User: The target is a SinR family protein from Acinetobacter, possibly one domain of it: MNFLIIYNTPHKQNLIEIDKLIQDFEIFQRINESSWIVHSENSATLIKNELSNRMGISDSILVFEITRKWAVANAIDLGDWLEHNQ

The starting antibody Fv, numbered sequentially along each chain, is: VH: QVQLVQSGAEVKKPGSSVKVSCKASGGLFISMTIGWVRQAPGQGLEWVGSVSAANGKTNYARKFQGRVTITADKSSNIAYMELTSLRFEDTAVYYCARIKFQRLPPGARKRWKVKTVWGQGTTVTVSS VL: QSALTQPPSASGSPGQSVTISCTGTYNDVEDMDTVSWYQQHAGKVPKLMIFEVSKRPSGVPDRFSGSKSGNTASLTVSGLQAEDEADYYCSSVLLKTRQMVFGGGTKLTVL

Modelled complex:
Amino acid sequence: MNFLIIYNTPHKQNLIEIDKLIQDFEIFQRINESSWIVHSENSATLIKNELSNRMGISDSILVFEITRKWAVANAIDLGDWLEHNQ
Amino acid sequence: QVQLVQSGAEVKKPGSSVKVSCKASGGLFISMTIGWVRQAPGQGLEWVGSVSAANGKTNYARKFQGRVTITADKSSNIAYMELTSLRFEDTAVYYCARIKFQRLPPGARKRWKVKTVWGQGTTVTVSS
Amino acid sequence: QSALTQPPSASGSPGQSVTISCTGTYNDVEDMDTVSWYQQHAGKVPKLMIFEVSKRPSGVPDRFSGSKSGNTASLTVSGLQAEDEADYYCSSVLLKTRQMVFGGGTKLTVL
Repeated sequence: MNFLIIYNTPHKQNLIEIDKLIQDFEIFQRINESSWIVHSENSATLIKNELSNRMGISDSILVFEITRKWAVANAIDLGDWLEHNQ
Repeated sequence: QVQLVQSGAEVKKPGSSVKVSCKASGGLFISMTIGWVRQAPGQGLEWVGSVSAANGKTNYARKFQGRVTITADKSSNIAYMELTSLRFEDTAVYYCARIKFQRLPPGARKRWKVKTVWGQGTTVTVSS
Repeated sequence: QSALTQPPSASGSPGQSVTISCTGTYNDVEDMDTVSWYQQHAGKVPKLMIFEVSKRPSGVPDRFSGSKSGNTASLTVSGLQAEDEADYYCSSVLLKTRQMVFGGGTKLTVL
């Protein structure tokens, strides 16, 4: 399953820490500084819980399961990722 | 940075069981593969098996099939290796290792990058 | 039987170079790209010396080098020193099964 992860924070160091954790997924793609897509067999809830263990009080995290129906524009790298990672 | 801390040394009698723990800190445990490798005194390194913390899928070396159980507890970030029906030749240092598999982008020469981090080892002595 | 074959021993005098081979019998090309080399002194844990065929971790001297040709990886220890006397193991990961495999080890003696 593929998941969209969005992490909102006023603190750039928290984004750096989350990005390091995201890199532990075998298959991931950065969308921008605060959002990623990952491939995982874990639930959205478990992914959220594990990524939020050191979450700051002003931070928020969203985890959405992505279906096989997607569309992209001006995002060739993301389109390639989605095509190759079911 | 991922660190693995193993449980302490064990002295066991033949025919008994041992369960060695491997606690992971740093990194994302739910994405880890935890492997187990042993080394008997004066011998080389030997693969025991592994577990994927993501789905609990295991791979056991044929030599240990039927005697080894490897598990991962996502709630505690601990992997376990249990070896039953212990024999004198099971005396060894047992290591856990985190094996990180990372898929490289399409078009790269190779498809996978693999990195390994080791625990400190747990001595298991099987003695009468 | 080990999927990786190493010579059981190697030796050299101080200042010389020694090369230890590690040959995969059934490894795919990509499996051999995962080769690591470990140094182990008696009574110590294995220490990573080389990963991804030729890369050195921080703190490992550049006199330790790795290479690959076909299904054979090589560890070269140049400028041999007394403290290099140890057992050396190669390893790889079989990507299809996700298992680690090890060579039988090479005892390096410094004469």

Every structure and binding outcome here is a computed prediction, with nothing measured.

What does heavy-chain A54D do?

Advisor: Predicted affinity rises. In CDR-H2, Ala54 only grazes the target's Glu41 and Asn42, whereas aspartate hydrogen-bonds to Ser40, Asn42 and the Glu41 backbone. Heavy-chain Asn55 loses its hydrogen bond to Glu41, but a short hydrogen-bond acceptor seems to suit this polar patch well enough to compensate. This design becomes the reference.

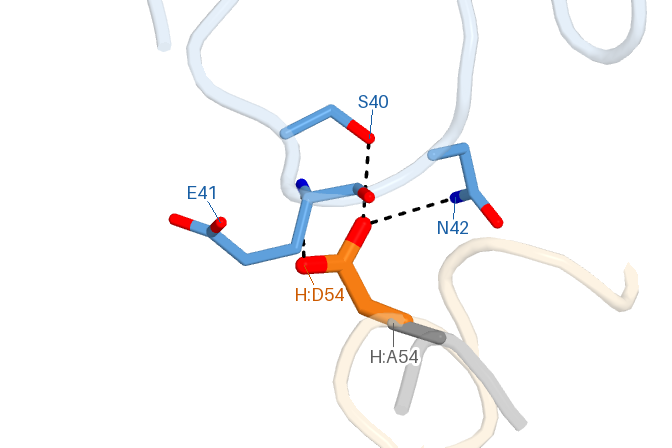
Heavy-chain A54D beside the target's Ser40, Glu41 and Asn42, with the old side chain gray, the new one orange and target residues blue. Only one of the repeated predictions is pictured each time, with dashes for its possible hydrogen bonds; the text goes by what most predictions agree on, which may be fewer bonds.

User: What about heavy-chain R98S+F101L+W112L?

Advisor: It scores far below the reference. In the reference's CDR-H3, Arg98 forms a salt bridge with the target's Asp24, Phe101 rests against Glu26, and Trp112 brushes that same glutamate. The mutant has no reliable predicted placement. Removing a charge partner and two aromatic rings could plausibly cause this, but their effects cannot be separated.

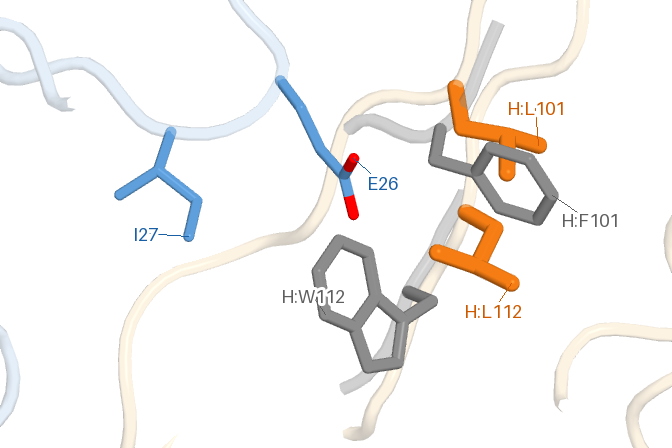
Heavy-chain F101L and W112L with the target's Glu26 and Ile27.

User: And heavy-chain G27D+K100S+F101V?

Advisor: By the model, this is much less likely to bind, and its position on the target is uncertain. Gly27 in CDR-H1 lies close to the target's Leu21, Asp24 and Arg54, so aspartate there might repel Asp24. Serine also cannot reproduce Lys100's salt bridge to Asp24, and valine removes the ring beside Glu26. Any of these could contribute.

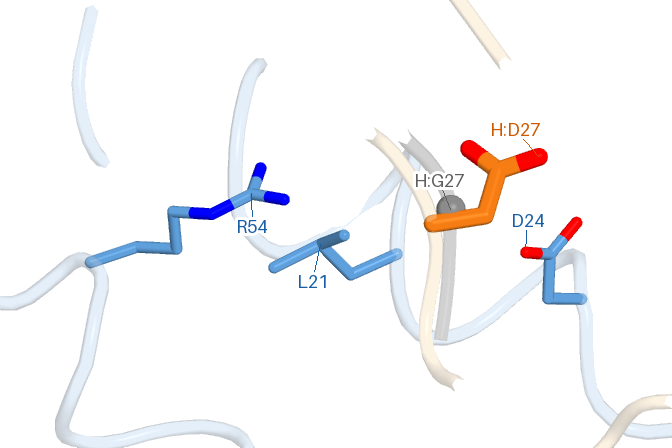
Heavy-chain G27D near the target's Leu21, Asp24 and Arg54.

User: How does heavy-chain G27S+D54Y+F101Y fare?

Advisor: It underperforms badly in silico, with no dependable complex to inspect. Tyrosine is probably too bulky to mimic Asp54's hydrogen bonds around the target's Ser40 and Asn42. However, the added serine near the target's Asp24 and the new hydroxyl on the ring beside Glu26 may matter too.

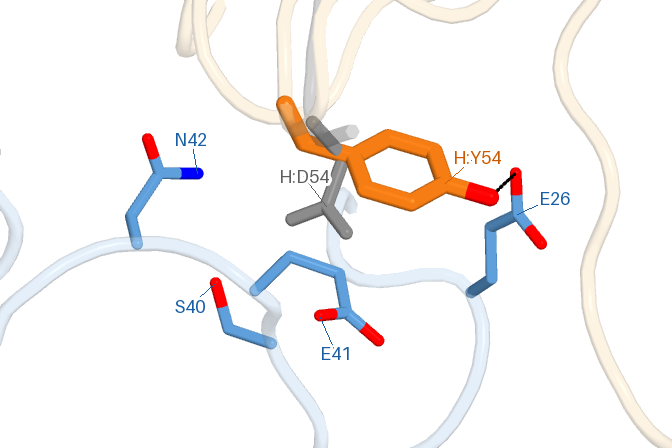
Heavy-chain D54Y with the target's Glu26, Ser40, Glu41 and Asn42.

User: What happens with heavy-chain G27H+D54N plus light-chain R98K?

Advisor: Predicted affinity falls sharply. His27 gains a hydrogen bond to the target's Asp24, Asn54 keeps the bonds to Ser40, Asn42 and the Glu41 backbone, and light-chain Lys98 preserves CDR-L3's salt bridge to Glu26. Heavy-chain Ser31 does lose its hold on the target's Asp24 backbone and Phe25, but other contacts form, so the contacts do not account for so large a drop.

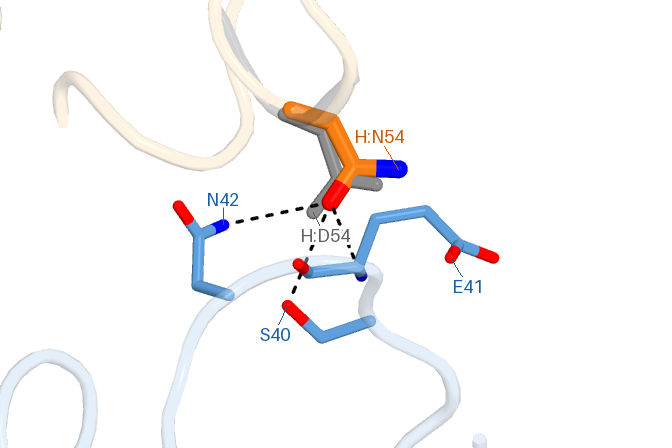
Heavy-chain D54N beside the target's Ser40, Glu41 and Asn42.

User: What does heavy-chain Q102N do alone?

Advisor: It scores about level with the reference. Gln102 in CDR-H3 hydrogen-bonds to the target's Gln23 backbone and leans on Phe28. The shorter asparagine keeps that bond and exchanges the Phe28 contact for a bond to the Phe25 backbone, apparently an even trade. The mutation is not kept.

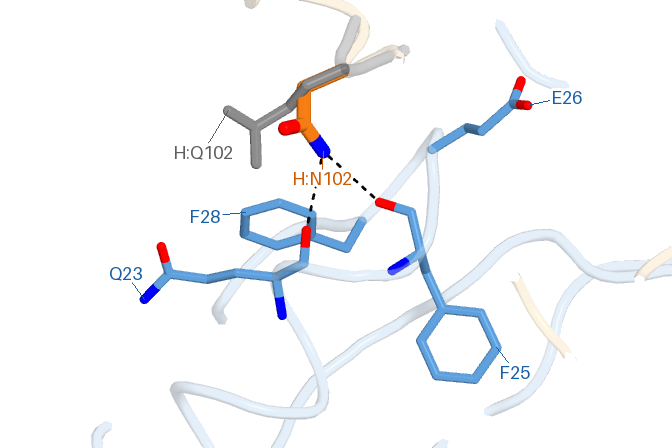
Heavy-chain Q102N with the target's Gln23, Phe25, Glu26 and Phe28.

User: And heavy-chain K100R?

Advisor: Predicted affinity is essentially unchanged. Arginine retains lysine's salt bridge to the target's Asp24 and adds a hydrogen bond to the Gln23 backbone, while heavy-chain Gln102 slips off the target's Phe28. Either positive side chain seems to serve, and the reference keeps Lys100.

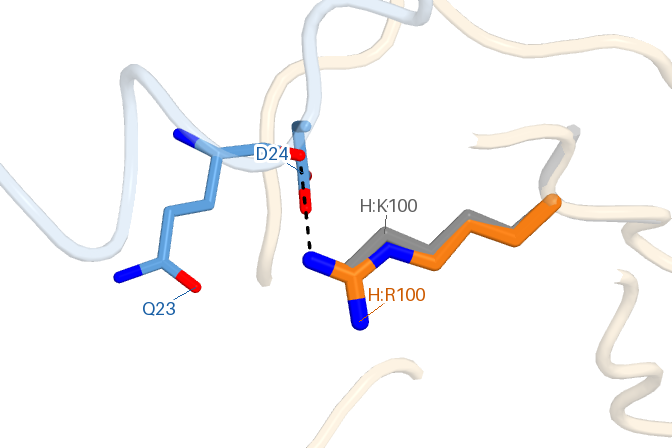
Heavy-chain K100R beside the target's Gln23 and Asp24.

User: What comes of heavy-chain D54R?

Advisor: The design scores far below the reference. Arginine makes salt bridges to the target's Glu26 and Glu41, and its backbone bonds to Asn42, but aspartate's bonds to Ser40 and the Glu41 backbone disappear. Heavy-chain Ser31 also loses its Asp24 backbone bond and its Phe25 contact on the target. This suggests that a close fit to the polar patch matters more than matching the nearby negative charges.

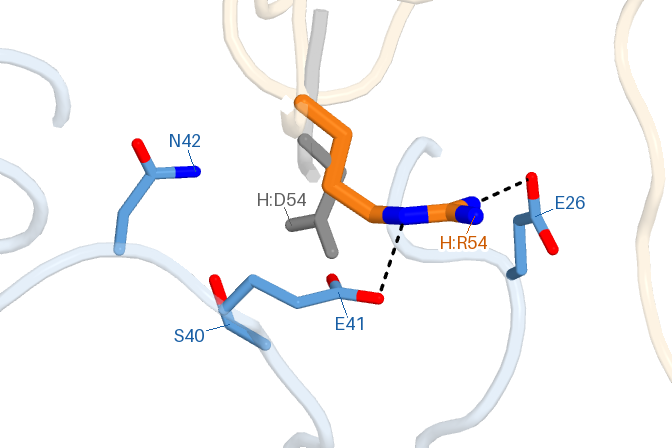
Heavy-chain D54R with the target's Glu26, Ser40, Glu41 and Asn42.

User: How about heavy-chain L28I+T33V+F101Y?

Advisor: This combination underperforms the reference in silico. Ile28 keeps leucine's contacts with the target's Asp24, Phe25 and Glu50 and also reaches Leu21. Val33 remains marginal to the target's Glu26, and Tyr101 lies against it as phenylalanine does. Heavy-chain Lys100, however, loses its salt bridge to Asp24. That may explain the decline, though it cannot be traced to one mutation.

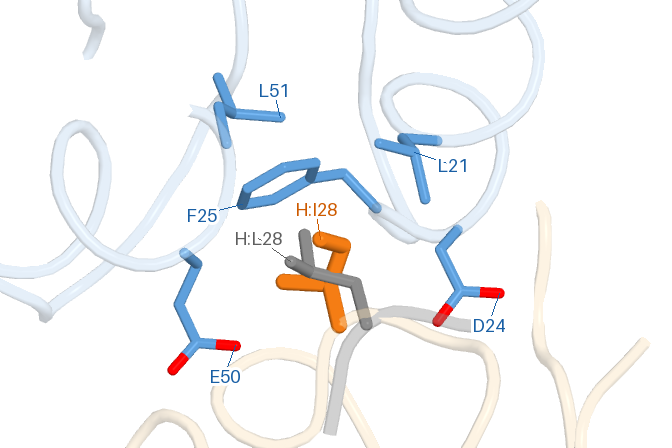
Heavy-chain L28I among the target's Leu21, Asp24, Phe25, Glu50 and Leu51.

User: What is the effect of heavy-chain G27P?

Advisor: The model makes it less likely to bind. Proline sits against the target's Leu21, which glycine only skims. But heavy-chain Leu28 switches its backbone hydrogen bond from the target's Asp24 to Glu50, and heavy-chain Arg98 loses its Asp24 salt bridge. The rigid ring probably reshapes CDR-H1, at a cost that new CDR-H3 contacts with the target's His84 and Glu26 do not repay.

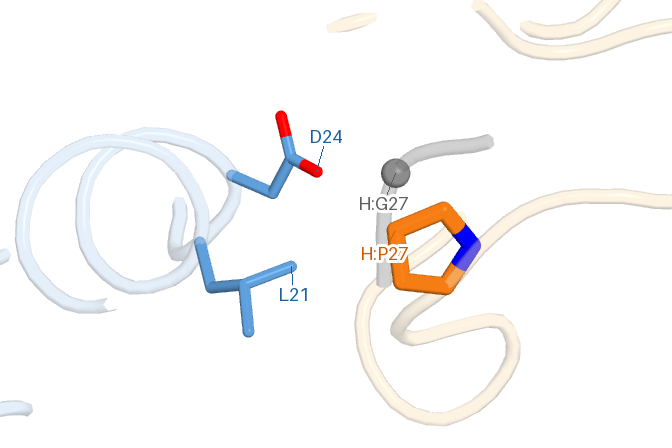
Heavy-chain G27P near the target's Leu21 and Asp24.

User: And heavy-chain I30L+I34M+D54A?

Advisor: Predicted affinity falls a long way. Ile30 nestles among the target's Asn42, Leu46, Ile47 and Glu50, with a backbone bond to Asn42, while leucine keeps only Leu46 and Glu50. Position 34 has no lasting target contact in either form. Ala54 surrenders aspartate's hydrogen bonds, although heavy-chain Asn55 regains its bond to the target's Glu41. Undoing the first step probably costs something, and leucine's different branching may add to it.

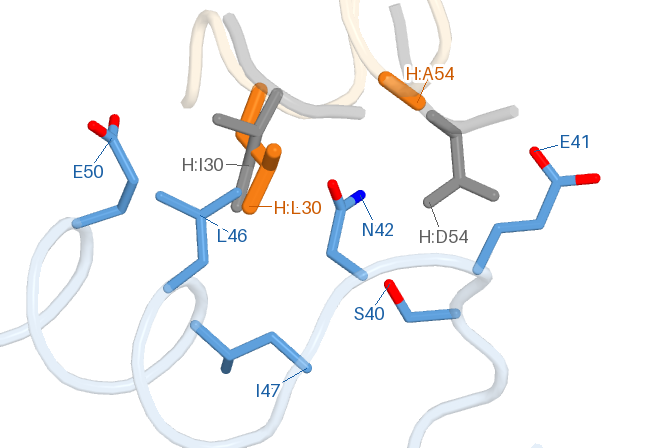
Heavy-chain I30L and D54A with the target's Ser40, Glu41, Asn42, Leu46, Ile47 and Glu50.

User: What does heavy-chain D54A+N55D+K100R give?

Advisor: It scores much below the reference. Ala54 again lacks aspartate's bonds, and Asp55 loses asparagine's contact with the target's Glu41, possibly through charge repulsion. Heavy-chain Ser31 also lets go of the target's Asp24 backbone and Phe25. Arg100 keeps the Asp24 salt bridge and is neutral alone, which points toward the CDR-H2 pair.

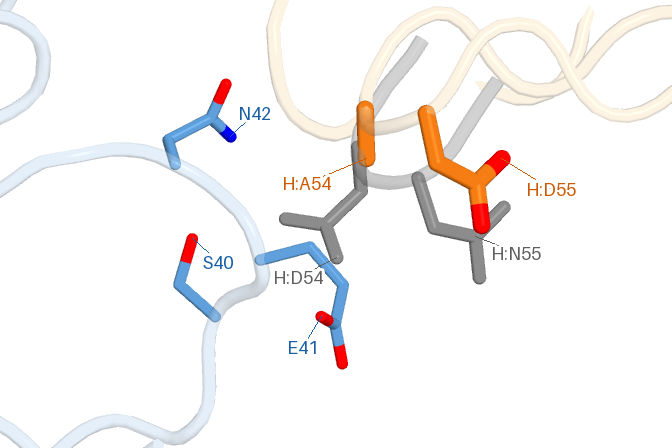
Heavy-chain D54A and N55D beside the target's Ser40, Glu41 and Asn42.

User: How does heavy-chain D54A+F101Y+Q102N compare?

Advisor: By the model, it is less likely to bind. Tyr101 stays against the target's Glu26, and Asn102 bonds to the Gln23 and Phe25 backbones, as it does alone without penalty. Losing Asp54's hydrogen bonds is the likeliest cause, given the first step, although tyrosine may contribute. The reference stands.

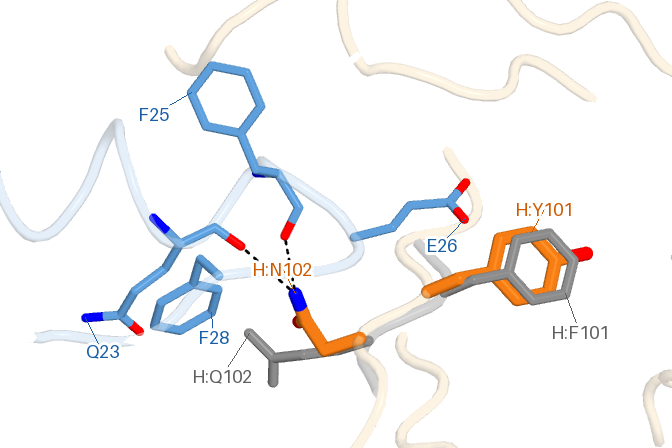
Heavy-chain Q102N and F101Y with the target's Gln23, Phe25, Glu26 and Phe28.

User: What about heavy-chain R103T?

Advisor: Predicted affinity falls. Both residues make a backbone-to-backbone hydrogen bond from CDR-H3 to the target's Glu26. Only arginine also lies along Ile27 and hydrogen-bonds to Asn85, so its long side chain and polar tip appear to supply contacts beyond threonine's reach.

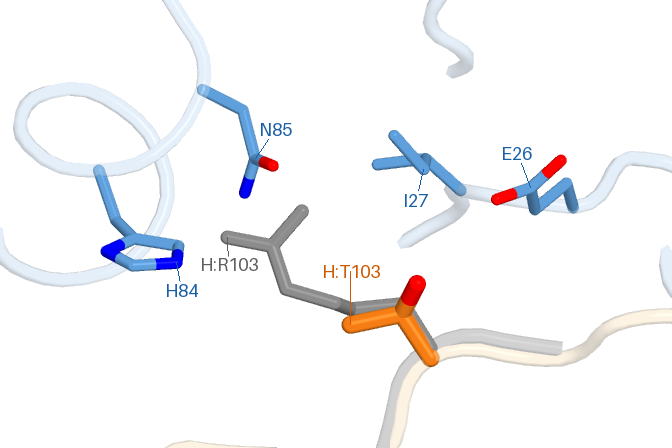
Heavy-chain R103T with the target's Glu26, Ile27, His84 and Asn85.

User: And heavy-chain S31V+Q102N+A108S?

Advisor: This outperforms the reference in silico. In CDR-H1, Ser31 bonds to the target's Asp24 backbone and touches Phe25, whereas valine gives up the bond and fits against both residues. Asn102 again trades Phe28 for the Phe25 backbone, position 108 still makes no steady contact, and heavy-chain Arg103 gains a bond to the target's His84. Since Q102N alone is neutral, valine's nonpolar packing is a plausible source of the gain, but it is not isolated. All three mutations enter the new reference.

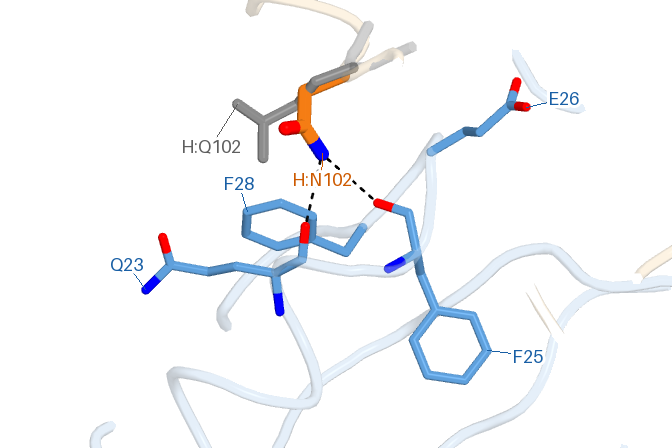
Heavy-chain Q102N with the target's Gln23, Phe25, Glu26 and Phe28.

User: What does heavy-chain V31I+N55S+F101W do?

Advisor: It scores below the new reference. Ile31 still meets the target's Asp24 and Phe25, and Trp101 still meets Glu26, while Ser55 largely withdraws from Glu41. Heavy-chain Leu28 loses its backbone bond and packing with Asp24, and heavy-chain Arg98 loses its salt bridge there. The larger side chains may push the loops out of place, though no single mutation can be blamed.

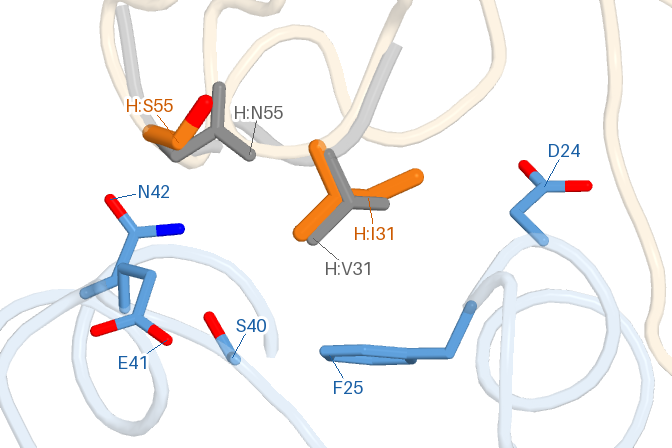
Heavy-chain V31I and N55S with the target's Asp24, Phe25, Ser40, Glu41 and Asn42.

User: Which design is best overall?

Advisor: The one carrying heavy-chain S31V+A54D+Q102N+A108S, which scores far above the start and has a confidently predicted interface: VH: QVQLVQSGAEVKKPGSSVKVSCKASGGLFIVMTIGWVRQAPGQGLEWVGSVSADNGKTNYARKFQGRVTITADKSSNIAYMELTSLRFEDTAVYYCARIKFNRLPPGSRKRWKVKTVWGQGTTVTVSS VL: QSALTQPPSASGSPGQSVTISCTGTYNDVEDMDTVSWYQQHAGKVPKLMIFEVSKRPSGVPDRFSGSKSGNTASLTVSGLQAEDEADYYCSSVLLKTRQMVFGGGTKLTVL

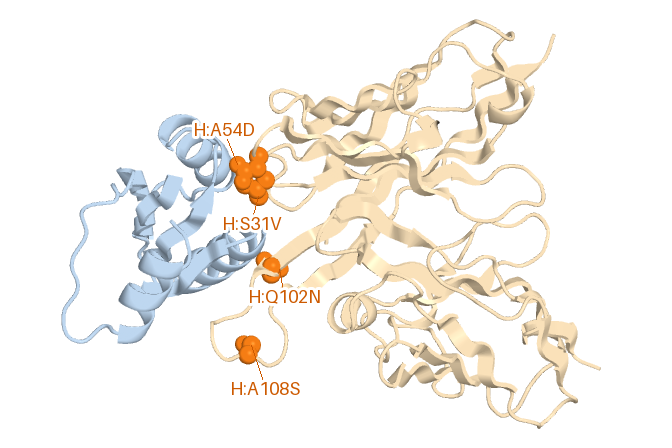
The whole final complex, with the target pale blue, the binder pale orange and side chains that differ from the start as orange spheres.

User: What does this target want from a binder?

Advisor: The predictions favor positive side chains facing its acidic residues: heavy-chain Arg98 and lysine or arginine at 100 for Asp24, and light-chain Arg98 for Glu26. Its Ser40 to Asn42 patch suits a short hydrogen-bond acceptor, heavy-chain Asp54, with Asn55 alongside and framework Lys74 bonding to the target's Asn42.

In CDR-H1, they favor flexible Gly27 followed by nonpolar Leu28, Ile30 and Val31, which together cover the target's Phe25, Leu46, Ile47 and Leu51. In CDR-H3, they favor Phe101 against the target's Glu26, either amide at 102 for the Gln23 backbone, and long Arg103 along Ile27.

On the heavy chain, the predictions argue against proline at 27, alanine or arginine at 54, and threonine at 103. Replacements for Leu28, Ile30, Asn55 and Phe101 appear only in combinations that score lower, so the case against them is weaker. Designs that lose a salt bridge to the target's Asp24 consistently underperform in silico, even when they gain contacts elsewhere.